# A nanobody against the helical face of TdcF

The bacterial reactive intermediate deaminase TdcF poses a mixed chemical problem. The site addressed here combines small nonpolar side chains and exposed backbone with charged neighbors, so a binder must cover a greasy patch while accommodating the polar groups around it.

Target sequence: MKREVVRVEPISTWLERWKAPASVVTCAGNMVFVSGLPPFDPATGEIAAGASIERQSELVMEQLKLCLVTAGASLDSVMKCNVFCTSAKHFATFNAVYARYFPKDPPTRIFVCIPEWTGPFDVEIDCIAMV

Starting nanobody: QVKLEESGGGLVQAGGSLRLSCAASGRTDGRLSMGWFRQTPGKERELVAAIGWRSGSTHYADSVKGRFTISRDNAKSTVYLQMNSLKPEDTAVYYCAAIFWHSPGAYWGPGTQVTVSS

The predicted pose of the binder on its target:
Amino acid sequence: MKREVVRVEPISTWLERWKAPASVVTCAGNMVFVSGLPPFDPATGEIAAGASIERQSELVMEQLKLCLVTAGASLDSVMKCNVFCTSAKHFATFNAVYARYFPKDPPTRIFVCIPEWTGPFDVEIDCIAMV
Amino acid sequence: QVKLEESGGGLVQAGGSLRLSCAASGRTDGRLSMGWFRQTPGKERELVAAIGWRSGSTHYADSVKGRFTISRDNAKSTVYLQMNSLKPEDTAVYYCAAIFWHSPGAYWGPGTQVTVSS
Repeated sequence: MKREVVRVEPISTWLERWKAPASVVTCAGNMVFVSGLPPFDPATGEIAAGASIERQSELVMEQLKLCLVTAGASLDSVMKCNVFCTSAKHFATFNAVYARYFPKDPPTRIFVCIPEWTGPFDVEIDCIAMV
Repeated sequence: QVKLEESGGGLVQAGGSLRLSCAASGRTDGRLSMGWFRQTPGKERELVAAIGWRSGSTHYADSVKGRFTISRDNAKSTVYLQMNSLKPEDTAVYYCAAIFWHSPGAYWGPGTQVTVSS
């Protein structure tokens, strides 16, 4: 099985400007891996630092969906999500947004709080999906 | 090589509709996800809509949800953007984009102008 990198615009361009050493999407066989990404503001391509938790959650979920669509997958084919945040107080707000994308038979998930991380943002999600 | 050609742009009054087409020619078999972007002078291209190669799943920018619909005809290797309830803010050059799984980057069409008059 050959590992392949899938470019997802405009996110791939924004990630390169941010200089993160990561691909947005990789695939092998029928498996799709979507990178955890900061919540980018679609109007500017900058990290949406200072945006509400609801807005950051919406941005990361929309980015996840775009990555899946571009890779030929869909939200229905997501097997696992890993969710990271800066505080447990964000759990209810994030879940309200998240549930809009997975209204039935949600994928397996871990949700964890990290005391510290690299960027000026509060929520990140990655996933594994199948095509 | 993939060649993309947009058509269907033009001048329309606010509240009107247009249907854009993007024909893909050349190597169009397999895993071709497609989308529409738009650009106004002095700004970066913004995503409008995308459609996946396998599932037909779609994605829309918030500014066009409920007004625009992306679709594809695989037999013709063509992607459409139905634009309803057009607003002057929708005025832009619209670009078709395509991504093959094995490609190092996206392929872009030359663009088509859409002008929405008030």

All structures here are modelled, and every gain, loss or tie is a computational estimate, not a measurement. Numbering runs sequentially along each chain rather than by an antibody scheme.

At the start, nanobody Ser33 hydrogen-bonds to the backbone of target Thr70, and nanobody His59 to target Glu62. The framework adds salt bridges to target Arg17, Arg55 and Glu62. Each mutant is compared with the incumbent, the best design so far. Mutated residues always belong to the nanobody, and the residues they touch to the target.

## CDR2 and CDR3

The first mutant changes serine 57 to arginine and serine 103 to asparagine. Ser57, in CDR2, grazes Val69, Ala73 and Ser74, while Ser103, in CDR3, brushes Val5. Affinity is expected to fall sharply. No reliable binding arrangement emerges, so neither mutation can be singled out.

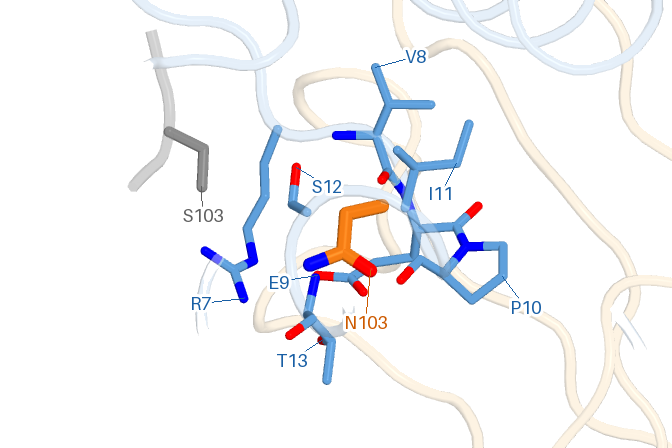
Serine 103 to asparagine, overlaid on the earlier pose near target Arg7 to Thr13, with the old side chain gray, the new one orange and target residues blue. These views use one predicted model apiece and draw its polar contacts as dashes; the discussion ignores those that don't recur across predictions.

Next come arginine 54 to tyrosine and proline 104 to threonine. Arg54 lies against Gly72 and Val131, and Pro104 skims Arg7. The pair is expected to reduce affinity greatly, and its placement is uncertain. Removing proline may loosen CDR3, though the lost arginine could matter as much.

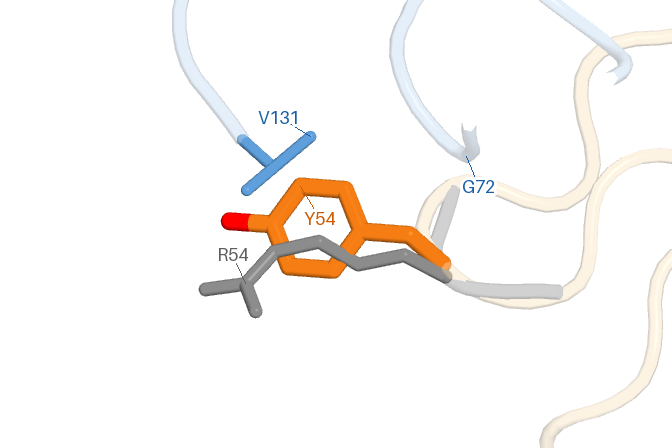
Arginine 54 to tyrosine, overlaid on the earlier pose beside target Gly72 and Val131.

Isoleucine 51 to tyrosine accompanies serine 57 to tyrosine. Both original residues lightly touch Val69, with Ser57 also reaching Ala73 and Ser74. Reduced affinity is expected, again without a dependable pose. Two aromatic rings may be more than this part of CDR2 can house.

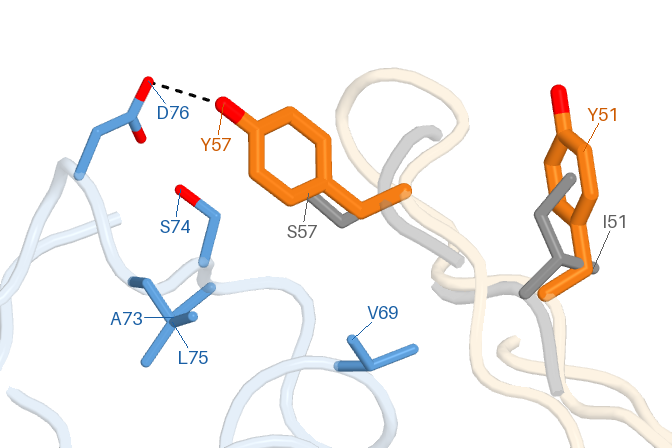
Tyrosines replacing Ile51 and Ser57, near target Val69 and Ala73 to Asp76.

Another mutant takes serine 57 to aspartate and glycine 105 to aspartate. Ser57 has the light contacts just described, and Gly105 just reaches Arg7. This combination is expected to enhance affinity and becomes the incumbent. Asp57 settles against Ser74, whose hydroxyl plausibly suits a short carboxylate. Asp105 still only grazes Arg7, with no salt bridge, and the credit cannot be divided.

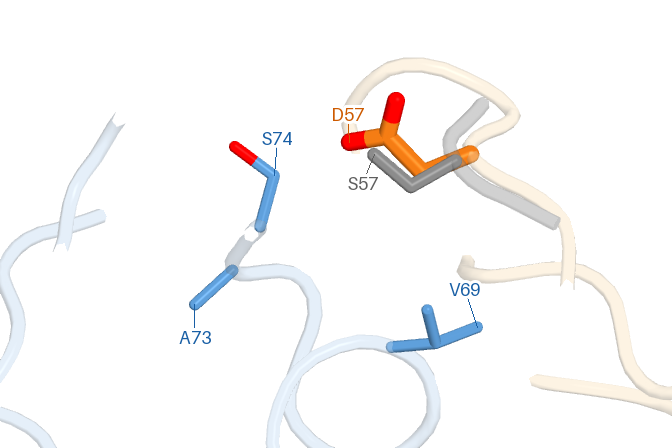
Serine 57 to aspartate, with target Val69, Ala73 and Ser74.

With both aspartates in place, alanine 50 goes to glycine and arginine 54 to isoleucine. Ala50 brushes Leu66 and Val69, while Arg54 now has no persistent partner. A large reduction in affinity is expected, and the complex cannot be modelled with confidence. Such sparse contacts explain little, though glycine might destabilize the start of CDR2.

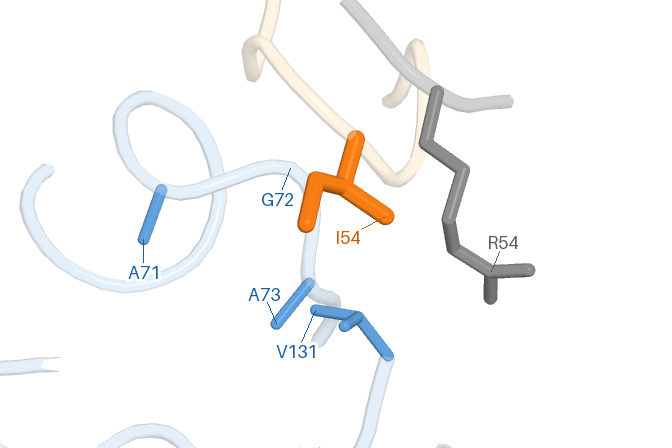
Arginine 54 to isoleucine, overlaid on the earlier pose near target Ala71 to Ala73 and Val131.

In CDR3, tryptophan 101 to threonine is paired with aspartate 105 to proline. Trp101 rests on Cys27, and Asp105 skims Arg7. The mutant is expected to enhance affinity greatly and takes over as incumbent, retaining Asp57. Thr101 only brushes Glu4, while Pro105 lies against Arg7. Proline may stiffen the loop and offer a surface for arginine's aliphatic stem, and shedding the indole may let the nanobody reseat. Neither effect is isolated.

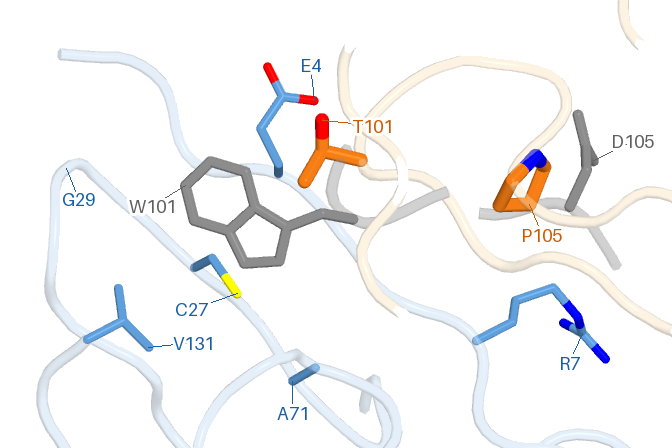
Tryptophan 101 to threonine and aspartate 105 to proline, with target Glu4, Arg7, Cys27 and Ala71.

## CDR1 and CDR2 along the target helix

In this incumbent, Leu32 of CDR1 sits against Val6 and Ala71, and Gly52 of CDR2 lightly touches Val69. Changing leucine 32 to phenylalanine and glycine 52 to leucine is expected to reduce affinity severely. The pose is unresolved, but both mutations add bulk near the end of the target helix, where room may be scarce.

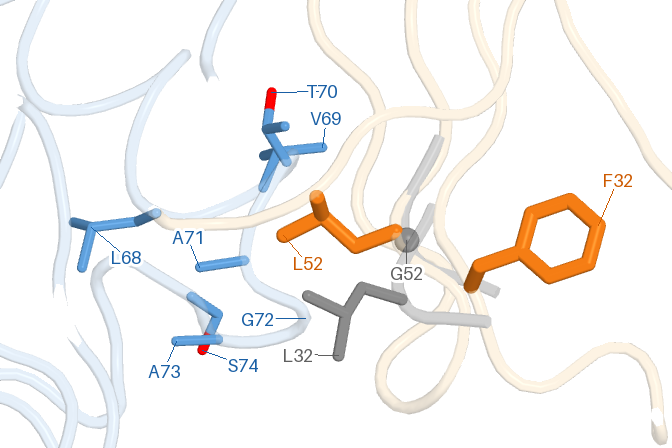
Leucine 32 to phenylalanine and glycine 52 to leucine, overlaid on the earlier pose along target Leu68 to Ser74.

The following mutant combines leucine 32 to histidine with histidine 59 to methionine. Leu32 spans Val6 and Ala71, while His59 now lies across Glu62, Leu66 and Val69. Expected affinity drops steeply. His32 touches Ala71 and hydrogen-bonds to its backbone but leaves Val6, and Met59 trades Glu62 for Lys65. The new bond apparently fails to repay what is given up.

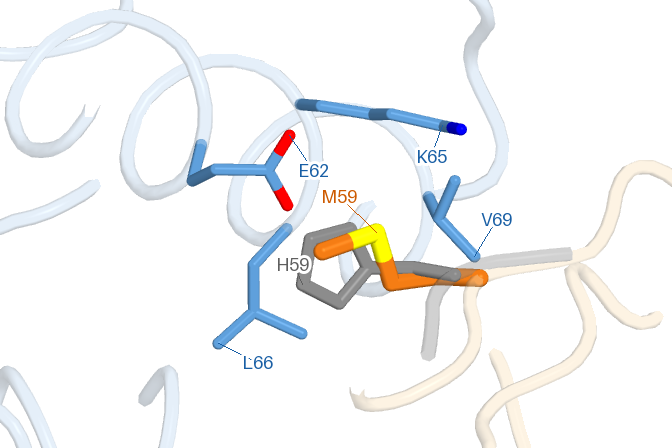
Histidine 59 to methionine, with target Glu62, Lys65, Leu66 and Val69.

Leucine 32 to lysine and glycine 52 to proline alter the same contacts with Val6, Ala71 and Val69 as before. They are expected to reduce affinity heavily. Lys32 keeps only Ala71, and Pro52 presses on Val69 and Gly72. A charge probably suits this nonpolar spot poorly, and proline may distort CDR2 despite its added contact.

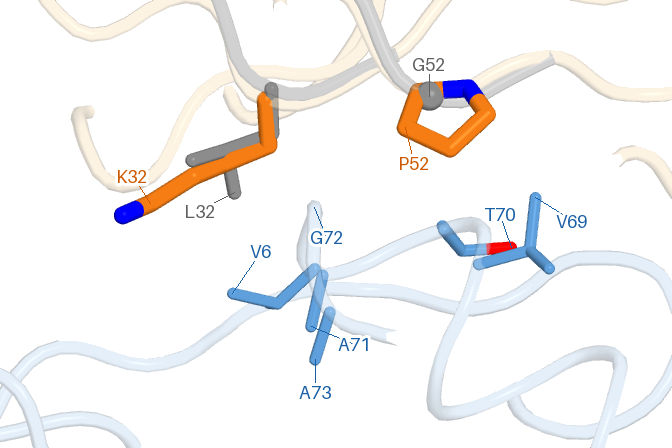
Leucine 32 to lysine and glycine 52 to proline, with target Val6 and Val69 to Ala73.

Glycine 52 to isoleucine comes with aspartate 57 to threonine. Both old residues graze Val69, and in this incumbent Asp57 only brushes Ala73 and Ser74. Much lower affinity is expected, with no trustworthy pose. Position 52 may need glycine's small size or backbone freedom, although it never changes alone.

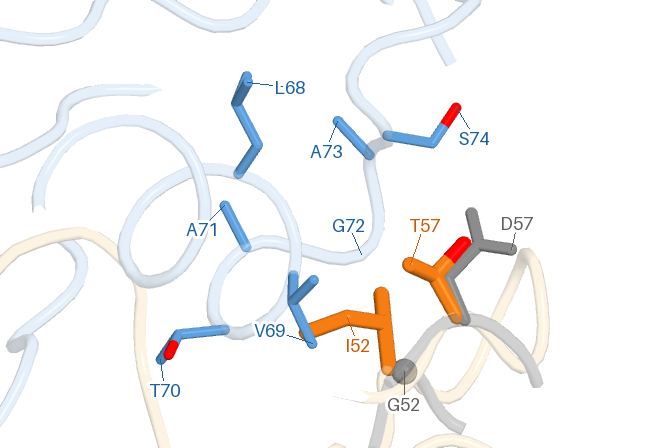
Glycine 52 to isoleucine and aspartate 57 to threonine, overlaid on the earlier pose along target Leu68 to Ser74.

Leucine 32 to phenylalanine returns, now with serine 33 to alanine. Leu32 covers Val6 and Ala71, while Ser33 touches Thr70 and hydrogen-bonds to its backbone. This mutant is expected to reduce affinity markedly. Phe32 keeps leucine's partners, and Ala33 still meets Thr70 but cannot make the bond. Elsewhere, nanobody Asp57 gains a hydrogen bond to Ser74, and nanobody His59 swaps packing against Glu62 for hydrogen bonding. The missing hydroxyl is a likely cost, though phenylalanine may contribute.

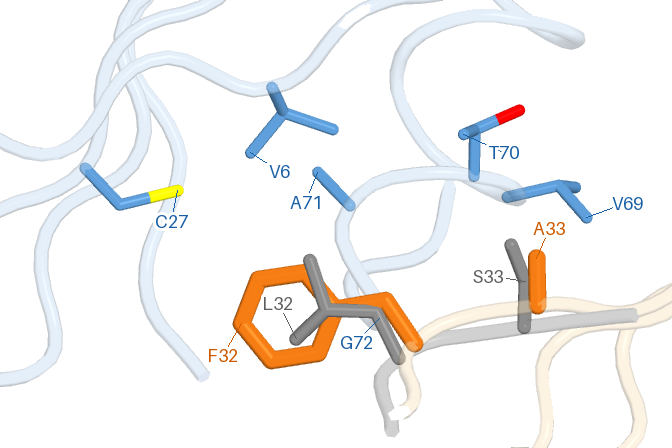
Leucine 32 to phenylalanine and serine 33 to alanine, with target Val6, Thr70 and Ala71.

Histidine 59 to tyrosine is tried with phenylalanine 100 to tyrosine. His59 contacts Glu62, Leu66 and Val69, whereas Phe100 has no lasting partner. Affinity is expected to stay about the same, and the incumbent stands. Tyr59 keeps those contacts and adds Lys65, Tyr100 remains unengaged, and nanobody Asp57 moves against Ser74 and hydrogen-bonds to it. Either polar ring seems able to cover this stretch of helix.

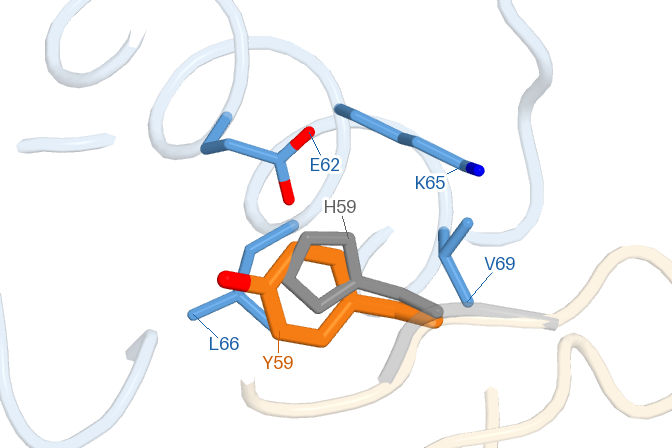
Histidine 59 to tyrosine, with target Glu62, Lys65, Leu66 and Val69.

## The Ala73 loop and the Val6–Thr70 patch

Serine 55 to glycine is combined with a reversion, aspartate 57 to serine. Ser55 skims Ala73, and Asp57 skims Val69, Ala73 and Ser74. The expected reduction in affinity is large. Gly55 loses touch, while Ser57 keeps the same light contacts. Nanobody Arg31 gains a salt bridge to Glu4, and nanobody Trp53 meets Ala71 and hydrogen-bonds to its backbone. However, Leu32 and Pro105 lose their packing on the target, suggesting that changes in CDR2 shift the whole nanobody.

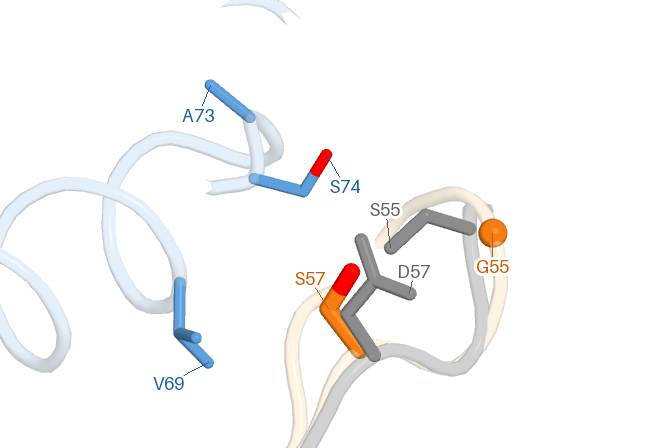
Aspartate 57 to serine and serine 55 to glycine, with target Val69, Ala73 and Ser74.

Leucine 32 to tryptophan and aspartate 57 to tyrosine place large rings at the Val6–Ala71 contact and the light contact around Ser74. Together they are expected to reduce affinity drastically. No convincing pose is found, so crowding is a plausible but unconfirmed cause.

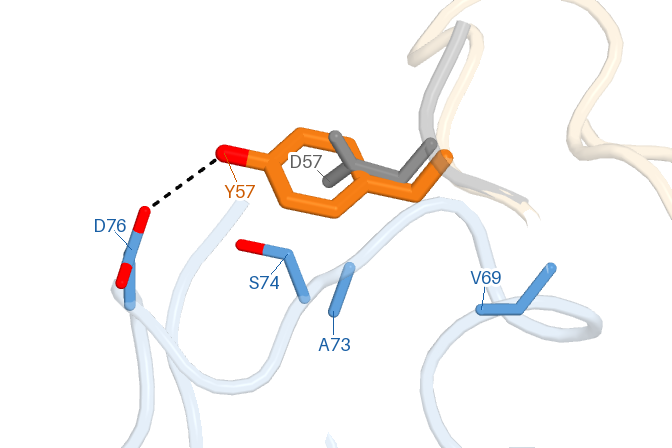
Aspartate 57 to tyrosine, with target Val69, Ala73, Ser74 and Asp76.

Leucine 32 to isoleucine and isoleucine 99 to leucine exchange isomers at residues resting on Val6 and Ala71, and on Thr70, respectively. A substantial loss of affinity is expected. Leu99 still meets Thr70, but Ile32 has no stable contact, and nanobody Pro105 no longer rests against Arg7. Side-chain shape seems to matter even when hydrophobicity is preserved.

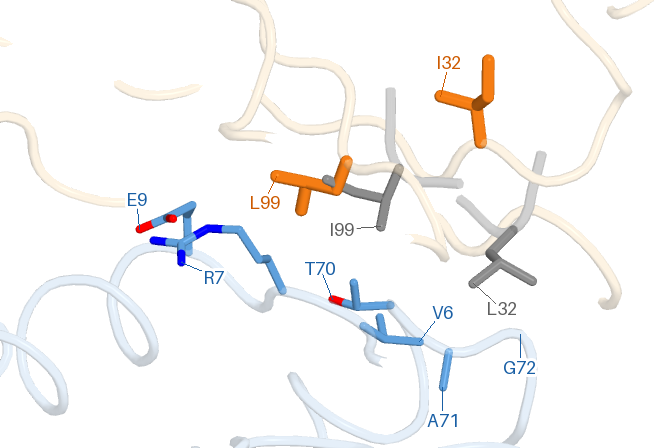
Leucine 32 to isoleucine and isoleucine 99 to leucine, with target Val6, Arg7, Thr70 and Ala71.

## What TdcF asks of a binder

The best design carries serine 57 to aspartate, tryptophan 101 to threonine and glycine 105 to proline. Its interface is confidently modelled, and it is expected to bind far more tightly than the starting nanobody.

Final sequence: QVKLEESGGGLVQAGGSLRLSCAASGRTDGRLSMGWFRQTPGKERELVAAIGWRSGDTHYADSVKGRFTISRDNAKSTVYLQMNSLKPEDTAVYYCAAIFTHSPPAYWGPGTQVTVSS

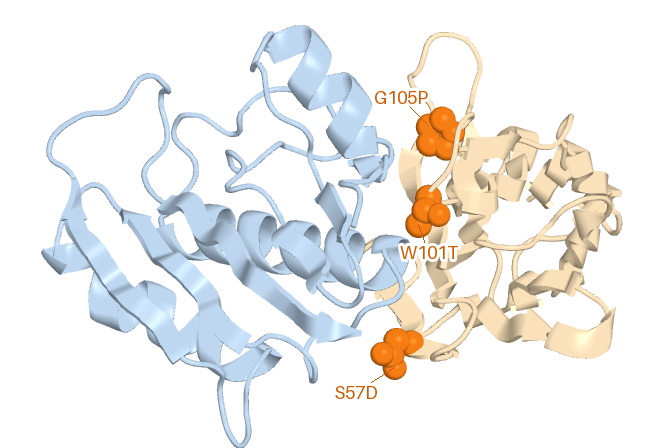
The final complex, with the target pale blue, the nanobody pale orange and side chains that differ from the start as orange spheres.

The predictions favor leucine at nanobody position 32 against target Val6 and Ala71, a serine hydroxyl at 33 for the Thr70 backbone, and isoleucine at 99 beside Thr70. Position 59 accepts histidine or tyrosine over target Glu62, Leu66 and Val69. Aspartate is favored at 57 near target Ser74, as is threonine at 101 together with proline at 105, which rests on target Arg7.

The framework, never varied, supplies the rest. Nanobody Phe37 and Trp108 meet target Glu9, and nanobody Leu47 covers target Leu66. Nanobody Glu44, Asp62 and Lys65 form salt bridges with target Arg17, Arg55 and Glu62, respectively, although nanobody Asp62 also sits near the like charge of target Glu62.

Because every mutation came with a partner, single-position lessons remain inferences. The predictions nevertheless argue against replacing nanobody Leu32 or Gly52, putting long or aromatic side chains at 57, or removing the hydroxyl at 33. They also disfavor gaining new polar contacts at the expense of packing against target Val6 and Arg7.